# Nanobody swaps against a bacterial thioredoxin domain-containing protein

The target is a thioredoxin domain-containing protein from Bacteria, and the binder is a nanobody; residues are numbered sequentially along each chain shown.

Target sequence: MKYLILILIPLLSFSQQDVPEEYWITDSEFEKAINSNEAFGDDNTKPVVVEFWAKFNETNCFADWDKLEDVVYYRIDIAKAPIAKKKYRVRMAPTLIVFKDGVKEVVFKAGLDLLLPADLNEIQESINEINNASKF

Starting nanobody, the first parent: QVQLVESGGGLVQAGGSLRLSCVVSGSISSIYYAGWYRQAPGKQRELVAAILDDGSTKYVDSVKGRFTISKDNAKKTVYLQMNSLKPEDTADYFCNLVDESNLYEAVWGQGTQVTVSS

A model of the two together, with the target as the first chain:
């Protein structure tokens, strides 16, 4: 037990920060990415979640990105995304925005304590609600 | 490169006031995020107050109405005005700052001790 605390600090810094390169988007790719149309049954498109990320707060990033279902996930570096940051009024990282057909549907943003106030279940439930609404 | 120097701590009687300062040593463009944190002996560091570039603020409930965070971009300084101090406010107080032009790193100061006697 005592030795686990000493090991966790370095491993958490490296392993939980990595998102494969294909999930990163640039500022210029942002508008195309939120309008991507991946089929989802009955020609319904999946929503797109974009995590606005920052290096200074990377230890508090959304670590469960790979556990989201029925959604397309991207990450964007807020320091390199002035256009998207301004358009969607993003002032804190992490901030997750869920889009449906290019329209902002819900926002989850870190507070001034630097912590994201929603967990995987809350974010997934919002995705499910968006998907259910679009079936009708 | 960029360093933070806290000052203004000390010994004060309950009900008294202190003003903490956090001065940037080095060059920044503007203060994007600043926070005052505190750590009492044997406890984890906790947020006390924070201010974002748009002026929005947050305070831990135990200090609301007594503490005020502010910033001065021209002086590259962050302040914490602490009024109506209580013995429970006794801690090391640390400044945390992120420069608008460098969102890759949060900088921490070395801290300043505040001791509130009953």
């Amino acid at each position: 037990m005592k030795y686990l605390i000493l090991i966790l600090i370095p491993l958490l810094s490296f392993s939980q920060q990595d998102v494969p390169e294909e999930y990163w988007i640039t500022d210029s790719e942002f508008e195309k990415a939120i309008n991507s149309n991946e089929a989802f049954g009955d020609d319904n498109t999946k929503p797109v979640v974009v995590e606005f990320w920052a290096k200074f707060n990377e230890t508090n990033c959304f670590a469960d990105w790979d556990k989201l279902e029925d959604v397309v996930y991207y990450r964007i570096d807020i320091a390199k995304a002035p256009i998207a940051k301004k358009k969607y009024r993003v002032r804190m990282a992490p901030t997750l925005i869920v889009f449906k057909d290019g329209v902002k549907e819900v926002v989850f943003k870190a507070g001034l304590d630097l912590l994201l106030p929603a967990d995987l279940n809350e974010i997934q439930e919002s995705i499910n609600e968006i998907n259910n609404a679009s079936k009708f | 490169q960029v360093q933070l120097v806290e000052s203004g701590g000390g010994l004060v009687q309950a009900g008294g006031s202190l003003r903490l300062s956090c001065v940037v040593s080095g060059s920044i463009s503007s203060i994007y995020y600043a926070g005052w944190y505190r750590q009492a002996p044997g406890k984890q560091r906790e947020l006390v107050a924070a201010i974002l570039d748009d002026g929005s603020t947050k305070y831990v409930d135990s200090v609301k109405g007594r503490f005020t965070i502010s910033k001065d971009n021209a002086k590259k300084t962050v302040y914490l005005q602490m009024n109506s101090l209580k013995p429970e406010d006794t801690a090391d107080y640390f400044c945390n700052l992120v420069d608008e032009s460098n969102l890759y790193e949060a900088v921490w100061g070395q801290g300043t001790q505040v001791t509130v006697s009953s």

Every structure and every outcome below is a structure prediction model's reading of the interface, not a laboratory measurement.

## CDR1 and CDR2 beside R91, M92 and L112

Round 1 paired two CDR2 swaps, L52Y and S56F. Predicted binding was greatly reduced, and the parent was kept. In the parent, the binder's L52 packed against the target's M92 and L112, while S56 made only slight contact with L112. The model did not place the variant with confidence, so its new contacts cannot be read. Both swaps brought in a large aromatic ring, and one or both may have been too bulky for this nonpolar patch; the pair does not show which mattered.

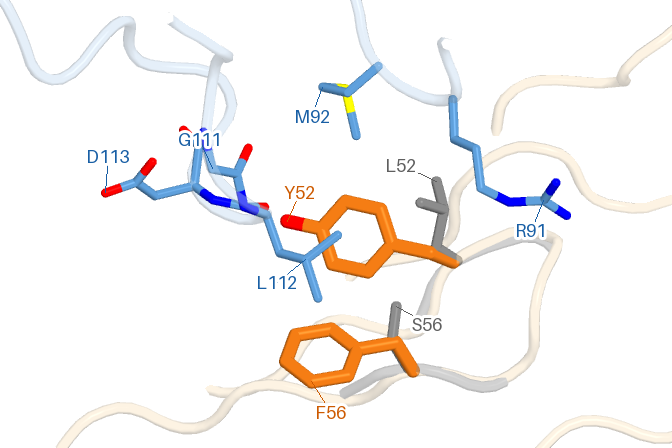
Close-up of L52Y and S56F, with the variant laid onto the parent's pose: old side chains gray, new ones orange, and target residues R91, M92, G111, L112 and D113 blue. Each close-up shows one of several predicted models, with close polar atoms joined by dashes; some don't hold up in repeat predictions, and the text doesn't count them.

Round 2 joined Y32D in CDR1 with D54G in CDR2. Predicted binding was reduced, so neither swap was carried forward. The parent's Y32 had packed on the target's F56 and used its side chain to hydrogen-bond to the backbone of R91. The parent's D54 had packed on R91 and formed a salt bridge with it. The variant had no reliable placement. A likely reason is that D32 gave up an aromatic ring and G54 gave up a charge opposite to R91's, though the two losses were not separated.

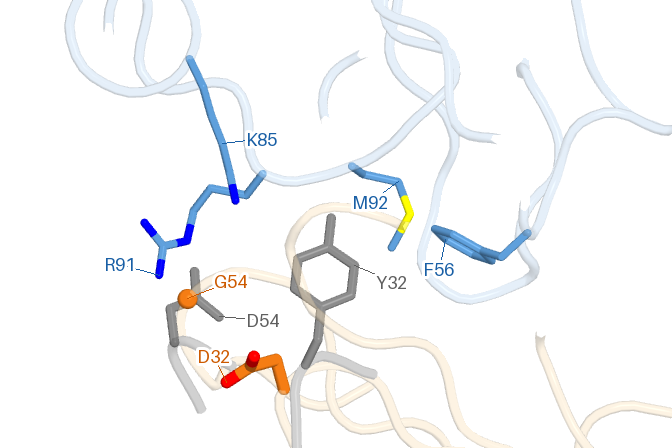
Close-up of Y32D and D54G, with the variant laid onto the parent's pose and target residues F56, K85, R91 and M92 shown.

Round 3 changed two neighbors in CDR1, Y32L and Y33H. The result was greatly reduced predicted binding, and the parent stood. Before the swaps, the binder's Y32 made the contacts with F56 and R91 described above, and Y33 packed on the target's L112 and L114 while its side chain hydrogen-bonded to the backbone of L112. No dependable pose emerged afterwards. Two aromatic tyrosines had been replaced, one by a nonpolar leucine without a ring and one by a smaller, more polar histidine. Losing tyrosine's character at either position could account for the drop.

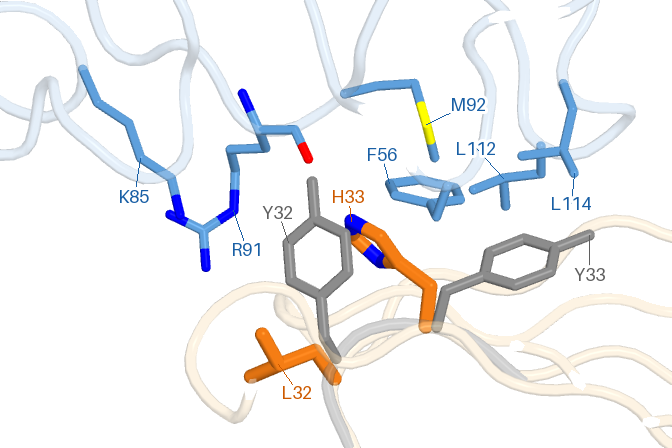
Close-up of Y33H and Y32L, with the variant laid onto the parent's pose and target residues F56, K85, R91, M92, L112 and L114 shown.

Round 4 returned to CDR2 with L52F and added E105G in CDR3. Predicted binding was again greatly reduced, leaving the parent in place. L52 still packed on the target's M92 and L112 in that parent, and E105 lay at the margin, only grazing the target's F56. The variant's arrangement was too uncertain to interpret. Phenylalanine is nonpolar like leucine but larger, so size is a plausible problem at position 52. The simultaneous loss of the E105 side chain keeps that inference tentative.

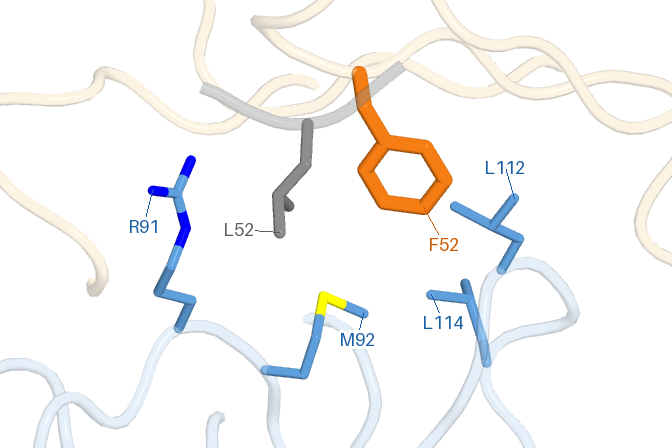
Close-up of L52F, with target residues R91, M92, L112 and L114 shown.

## CDR3 beside K55 and F56, with CDR1 and CDR2

Round 5 combined L52I in CDR2 with Y104D in CDR3. Predicted binding was greatly improved, and both swaps entered the parent. The binder's I52 kept its packing on the target's L112 but lost M92. D104 still packed on K55, as Y104 had, but now carried a negative charge near that lysine's positive one. It also sat close to the target's D77, a like charge. Elsewhere, L103 gained contact with the target's I78, and Y33 no longer packed on L112. Attraction between D104 and K55 may have helped, but the contribution of each swap is unresolved.

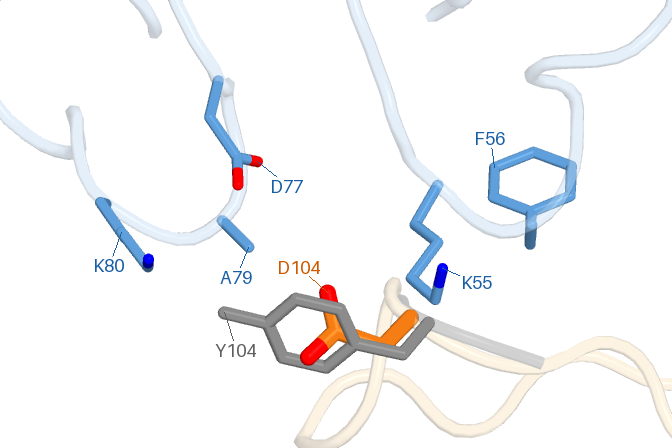
Close-up of Y104D, with target residues K55, F56, D77, A79 and K80 shown.

Round 6 made one swap in CDR1, Y32F. Predicted binding improved, and F32 was carried forward. The parent's Y32 had packed on the target's F56 and hydrogen-bonded through its side chain to the backbone of R91. F32 gave up that bond but packed on both F56 and R91. The swap kept the aromatic ring and removed only the polar hydroxyl, which suggests that a fully nonpolar ring suited this spot better than the hydrogen bond did.

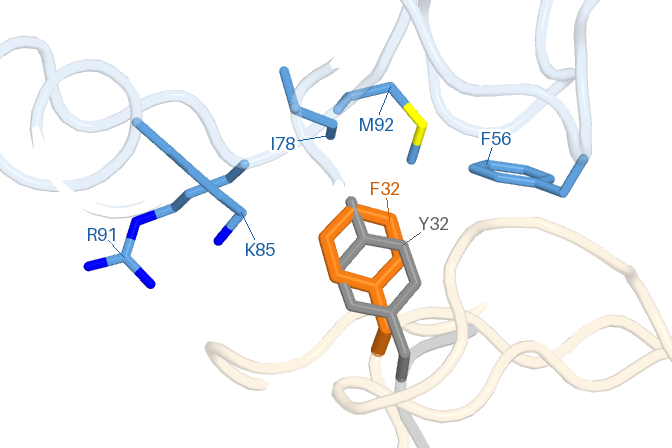
Close-up of Y32F, with target residues F56, I78, K85, R91 and M92 shown.

Round 7 brought together K58D in CDR2 and A106F in CDR3. Predicted binding improved once more, and both swaps joined the parent. At position 58, the binder lost a salt bridge between K58 and the target's D113, although D58 still packed on L112. At position 106, the small alanine had touched the target's F56; the larger phenylalanine packed on F56 and L114. F32 also gained contact with I78, and D104 no longer sat close to D77. The added nonpolar surface of F106 may have outweighed the lost salt bridge, but no round tested the two swaps apart.

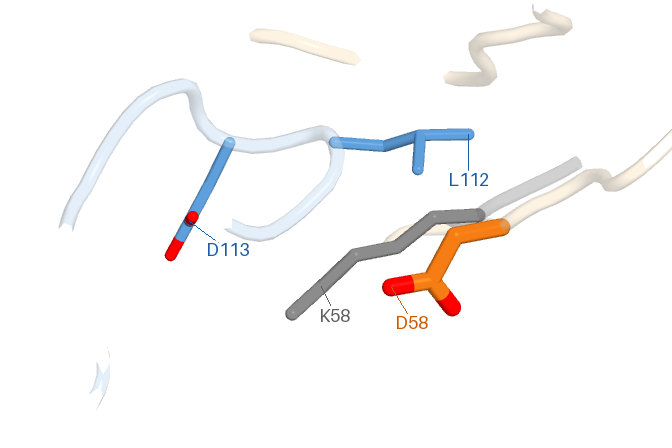
Close-up of K58D, with target residues L112 and D113 shown.

## The margins of CDR2 and CDR3

Round 8 tested S56I in CDR2 with D104E in CDR3. Predicted binding was essentially unchanged, and the parent was retained. The binder's S56 had only brushed the target's L112; I56 made similarly light contact with R91 and L112. E104 packed on K55 just as D104 had, and its backbone now hydrogen-bonded to the backbone of F56. L103 gained a backbone hydrogen bond to K55. Aspartate and glutamate carry the same charge, which may be why the model hardly distinguished them here.

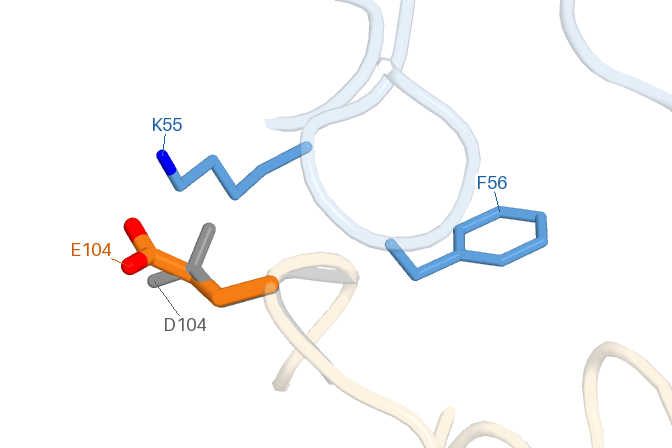
Close-up of D104E, with target residues K55 and F56 shown.

Round 9 paired V98P with E105D, both in CDR3. Predicted binding was greatly reduced, and the parent was unchanged. The parent's V98 packed on the target's F56, while E105 made only marginal contact with the same residue. The model was unsure how to seat the variant. Proline is nonpolar, as valine is, and aspartate keeps glutamate's charge on a shorter side chain, so neither polarity nor charge offers a simple explanation. The contacts leave the cause open.

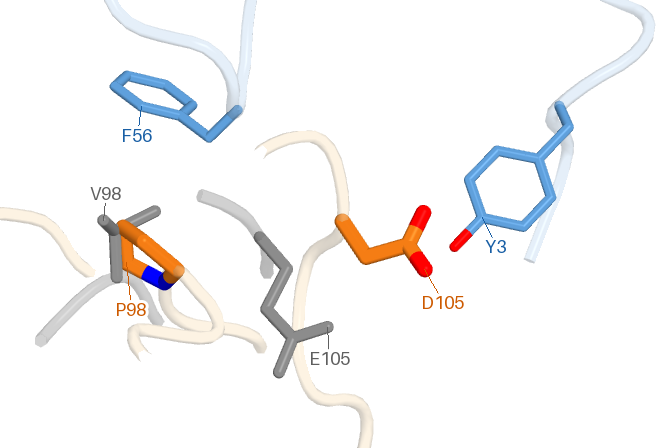
Close-up of V98P and E105D, with the variant laid onto the parent's pose and target residues Y3 and F56 shown.

Round 10 made a single CDR2 swap, I51E. Predicted binding stayed about the same, and the parent was kept. The binder's I51 had no lasting contact with the target, and E51 managed only a faint one with L112. Replacing a nonpolar side chain with a charged one is a drastic change, yet it probably mattered little because this position lies outside the working contacts.

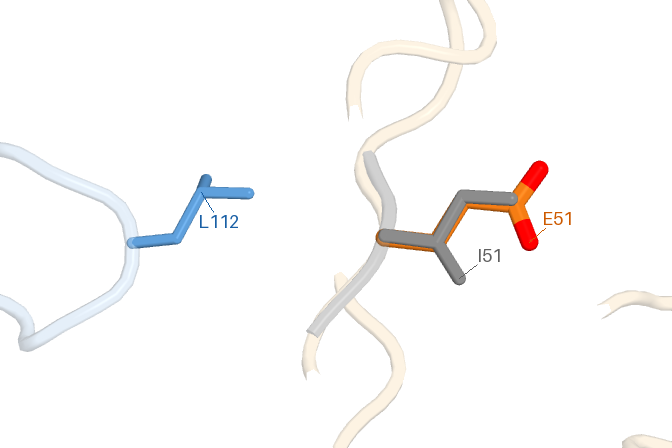
Close-up of I51E, with target residue L112 shown.

## L103 beside F56, I78 and A79

Round 11 combined D53P in CDR2 with L103Y in CDR3. Predicted binding was greatly reduced, and neither swap was kept. The parent's D53 formed a salt bridge with the target's R91; P53 had no steady contact at all. Y103 kept the backbone hydrogen bond to F56 and the packing on I78 and A79, and it added packing on F56. Proline cannot supply the negative charge that paired with R91, a likely part of the loss, but the pair alone does not apportion it.

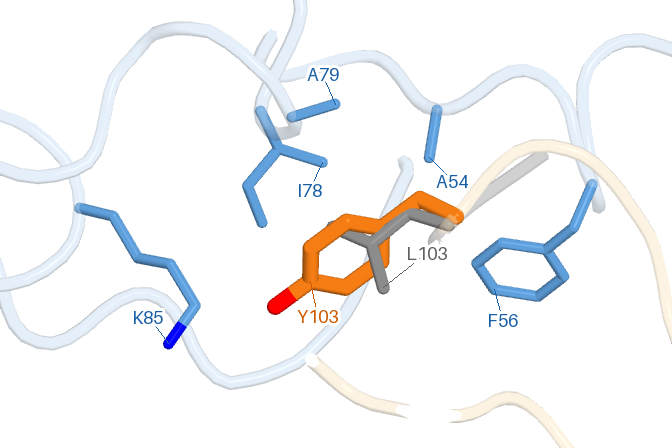
Close-up of L103Y, with target residues A54, F56, I78, A79 and K85 shown.

Round 12 joined Y33P in CDR1 with L103K in CDR3. It ended in greatly reduced predicted binding, with no change to the parent. The binder's Y33 had been packing on the target's M92 and L114, and L103 on I78 and A79, with its backbone bonded to that of F56. None of these contacts could be confirmed in the variant, whose pose was unreliable. Y33P removed an aromatic ring, and L103K put a positive charge where a nonpolar side chain had met nonpolar residues. Either change could have contributed.

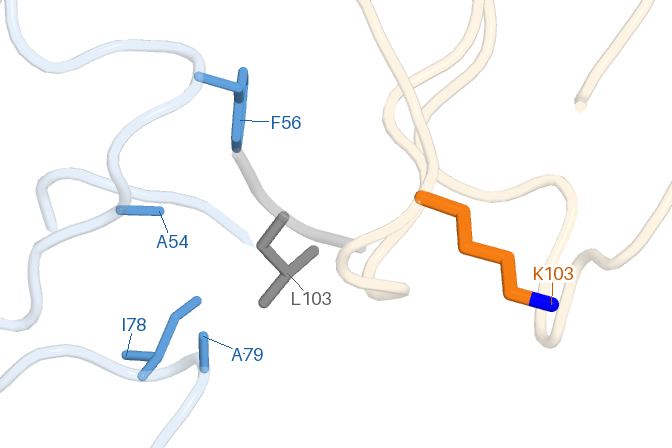
Close-up of L103K, with the variant laid onto the parent's pose and target residues A54, F56, I78 and A79 shown.

Round 13 tried L103Y by itself. Predicted binding was reduced, and L103 remained in the parent. Y103 kept every contact of the old leucine and also packed on the target's F56, but the binder's F32 lost its contact with I78. The larger, more polar tyrosine may have disturbed its surroundings; its own contacts do not explain the loss. Round 11, with D53P added to this swap, fared worse still, which suggests that D53P carried a further cost.

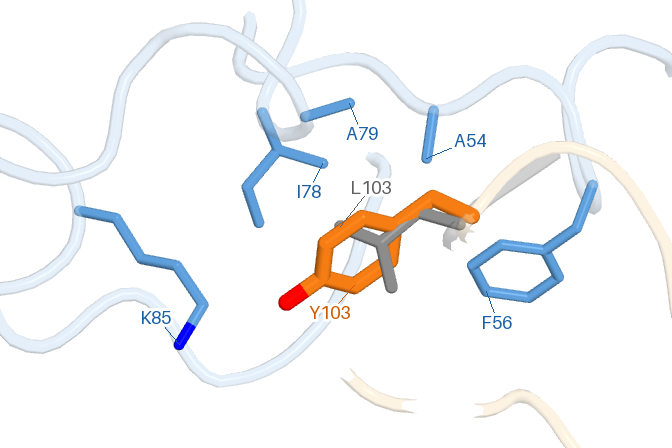
Close-up of L103Y as a single swap, with target residues A54, F56, I78, A79 and K85 shown.

Round 14 changed two CDR3 positions, L103I and F106M. Predicted binding was about level with the parent, which was retained. I103 packed on the target's F56 and I78, losing both A79 and the backbone hydrogen bond to F56. M106 kept F106's packing on F56 and L114. D104 again came close to the like-charged D77, and F32 lost contact with M92. Both new side chains were nonpolar and of useful size, which may explain why these shifts carried little net cost.

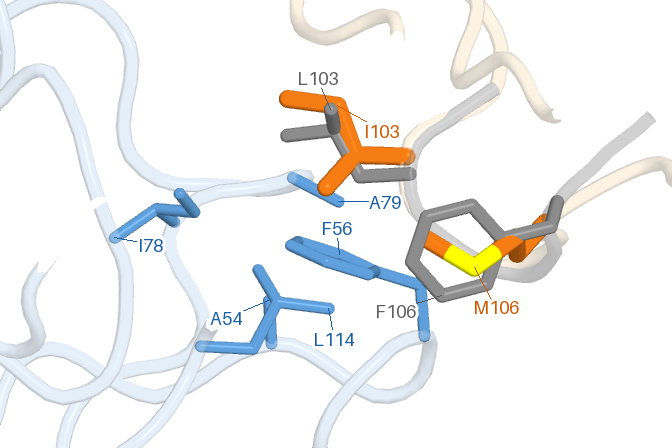
Close-up of L103I and F106M, with target residues A54, F56, I78, A79 and L114 shown.

Round 15 placed serine at two positions, A50S in CDR2 and L103S in CDR3. Predicted binding was greatly reduced, so the parent stayed. The binder's A50 had packed on the target's L112, and L103 had rested on I78 and A79 with its backbone hydrogen bond to F56. The variant could not be placed confidently. Serine is polar, and at position 103 it is also much smaller than leucine, so lost nonpolar contact is a reasonable inference. The share due to A50S is unknown.

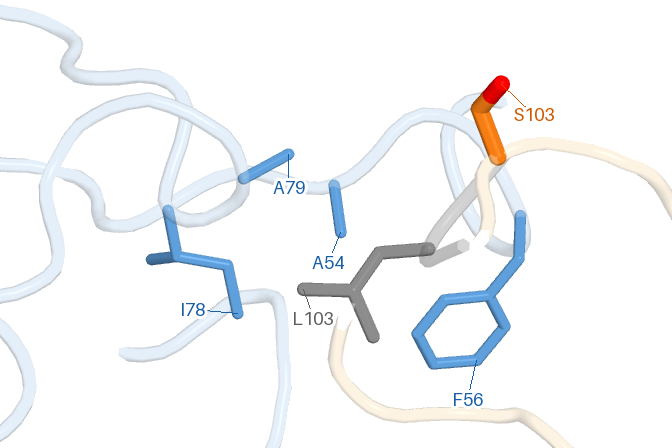
Close-up of L103S, with the variant laid onto the parent's pose and target residues A54, F56, I78 and A79 shown.

## CDR1 beside R91, M92 and L114

Round 16 reversed an earlier change with F32Y. Predicted binding was reduced, and F32 stayed in the parent. F32 had packed on the target's F56, I78, R91 and M92. Y32 packed only on F56, though its side chain regained the hydrogen bond to the backbone of R91. As in round 6, the model favored the nonpolar ring over the ring with a hydroxyl, even though the rest of the binder had since changed.

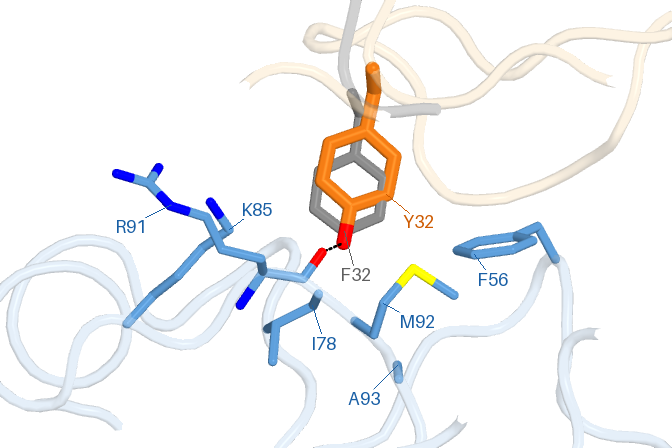
Close-up of F32Y, with target residues F56, I78, K85, R91, M92 and A93 shown.

Round 17 tested Y33H alone. Predicted binding was greatly reduced, and the parent kept Y33. The tyrosine had packed on the target's M92 and L114, whereas H33 made only weak contact with L112. The whole pose shifted: F32 lost I78, and D54 no longer packed on R91. Histidine's smaller, more polar ring was probably a poor replacement for tyrosine beside these nonpolar residues. This also shows that Y33H could have been enough to cause much of the drop in round 3.

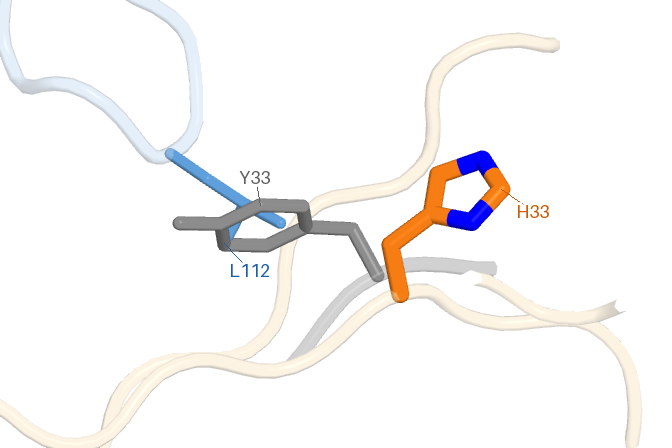
Close-up of Y33H, with the old binder laid onto the new pose and target residue L112 shown.

Round 18 coupled Y33R in CDR1 with E100L in CDR3. Predicted binding was greatly reduced, and the parent was left as it was. The binder's Y33 had packed on the target's M92 and L114, while E100 had formed a salt bridge with K85. The variant's pose could not be trusted. Y33R replaced an aromatic ring with a positive charge, and E100L removed the negative charge facing K85. Both losses are plausible causes, and the round does not divide them.

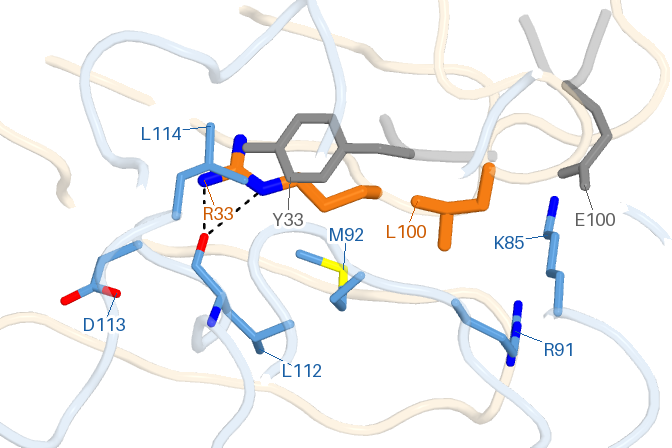
Close-up of Y33R and E100L, with target residues K85, R91, M92, L112, D113 and L114 shown.

## The final complex

The last parent, carrying Y32F, L52I, K58D, Y104D and A106F, was the best design overall. Its predicted binding was greatly improved over the start, and its interface was modelled with confidence.

Final nanobody: QVQLVESGGGLVQAGGSLRLSCVVSGSISSIFYAGWYRQAPGKQRELVAAIIDDGSTDYVDSVKGRFTISKDNAKKTVYLQMNSLKPEDTADYFCNLVDESNLDEFVWGQGTQVTVSS

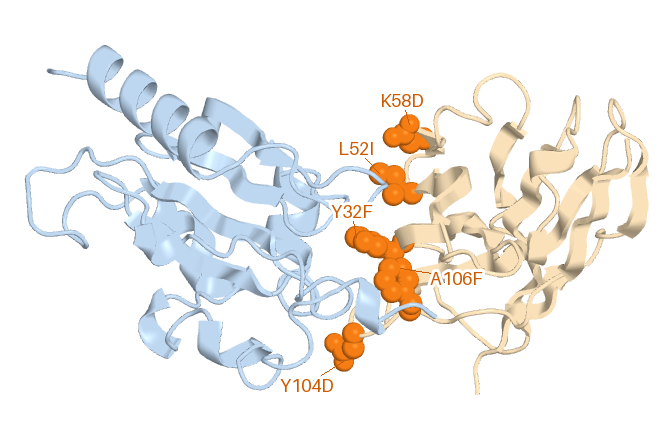
The whole final complex, with the target pale blue, the binder pale orange, and the side chains that differ from the start shown as orange spheres.

## What this target wants from a binder

The predictions favor nonpolar and aromatic side chains against the target's F56, I78, M92, L112 and L114, with acidic ones near its basic residues.

In CDR1, phenylalanine is favored at binder position 32, where it beat tyrosine in both directions. Position 33 should stay tyrosine: histidine alone was costly, and the pairs containing proline or arginine also failed.

In CDR2, isoleucine at 52 was part of a successful pair, while the larger phenylalanine and tyrosine appeared only in failed ones. Acidic residues at 53 and 54 suit the target's R91, and the results argue against giving up D53. The evidence for D54 is less direct, since D54G was tested only with Y32D. Aspartate at 58 came with an improvement, but its own effect is unknown. Positions 51 and 56 look peripheral: I51E changed little, as did S56I in its pair.

In CDR3, position 103 wants a medium-sized nonpolar side chain. Leucine is the safe choice and isoleucine seems tolerable, but tyrosine was costly, and lysine and serine occurred only in failed pairs. An acidic residue at 104 suits the target's K55, with aspartate and glutamate looking interchangeable. At 106, a large nonpolar side chain such as phenylalanine is favored, and methionine may serve. Keeping V98 against F56 and E100 against K85 is prudent, though their replacements were never tested alone.

The main things to avoid are polar or charged replacements at 33 and 103, and extra bulk at 52. A new contact or hydrogen bond is not a sufficient reason for a swap: L103Y gained packing and F32Y regained a hydrogen bond, yet both reduced predicted binding.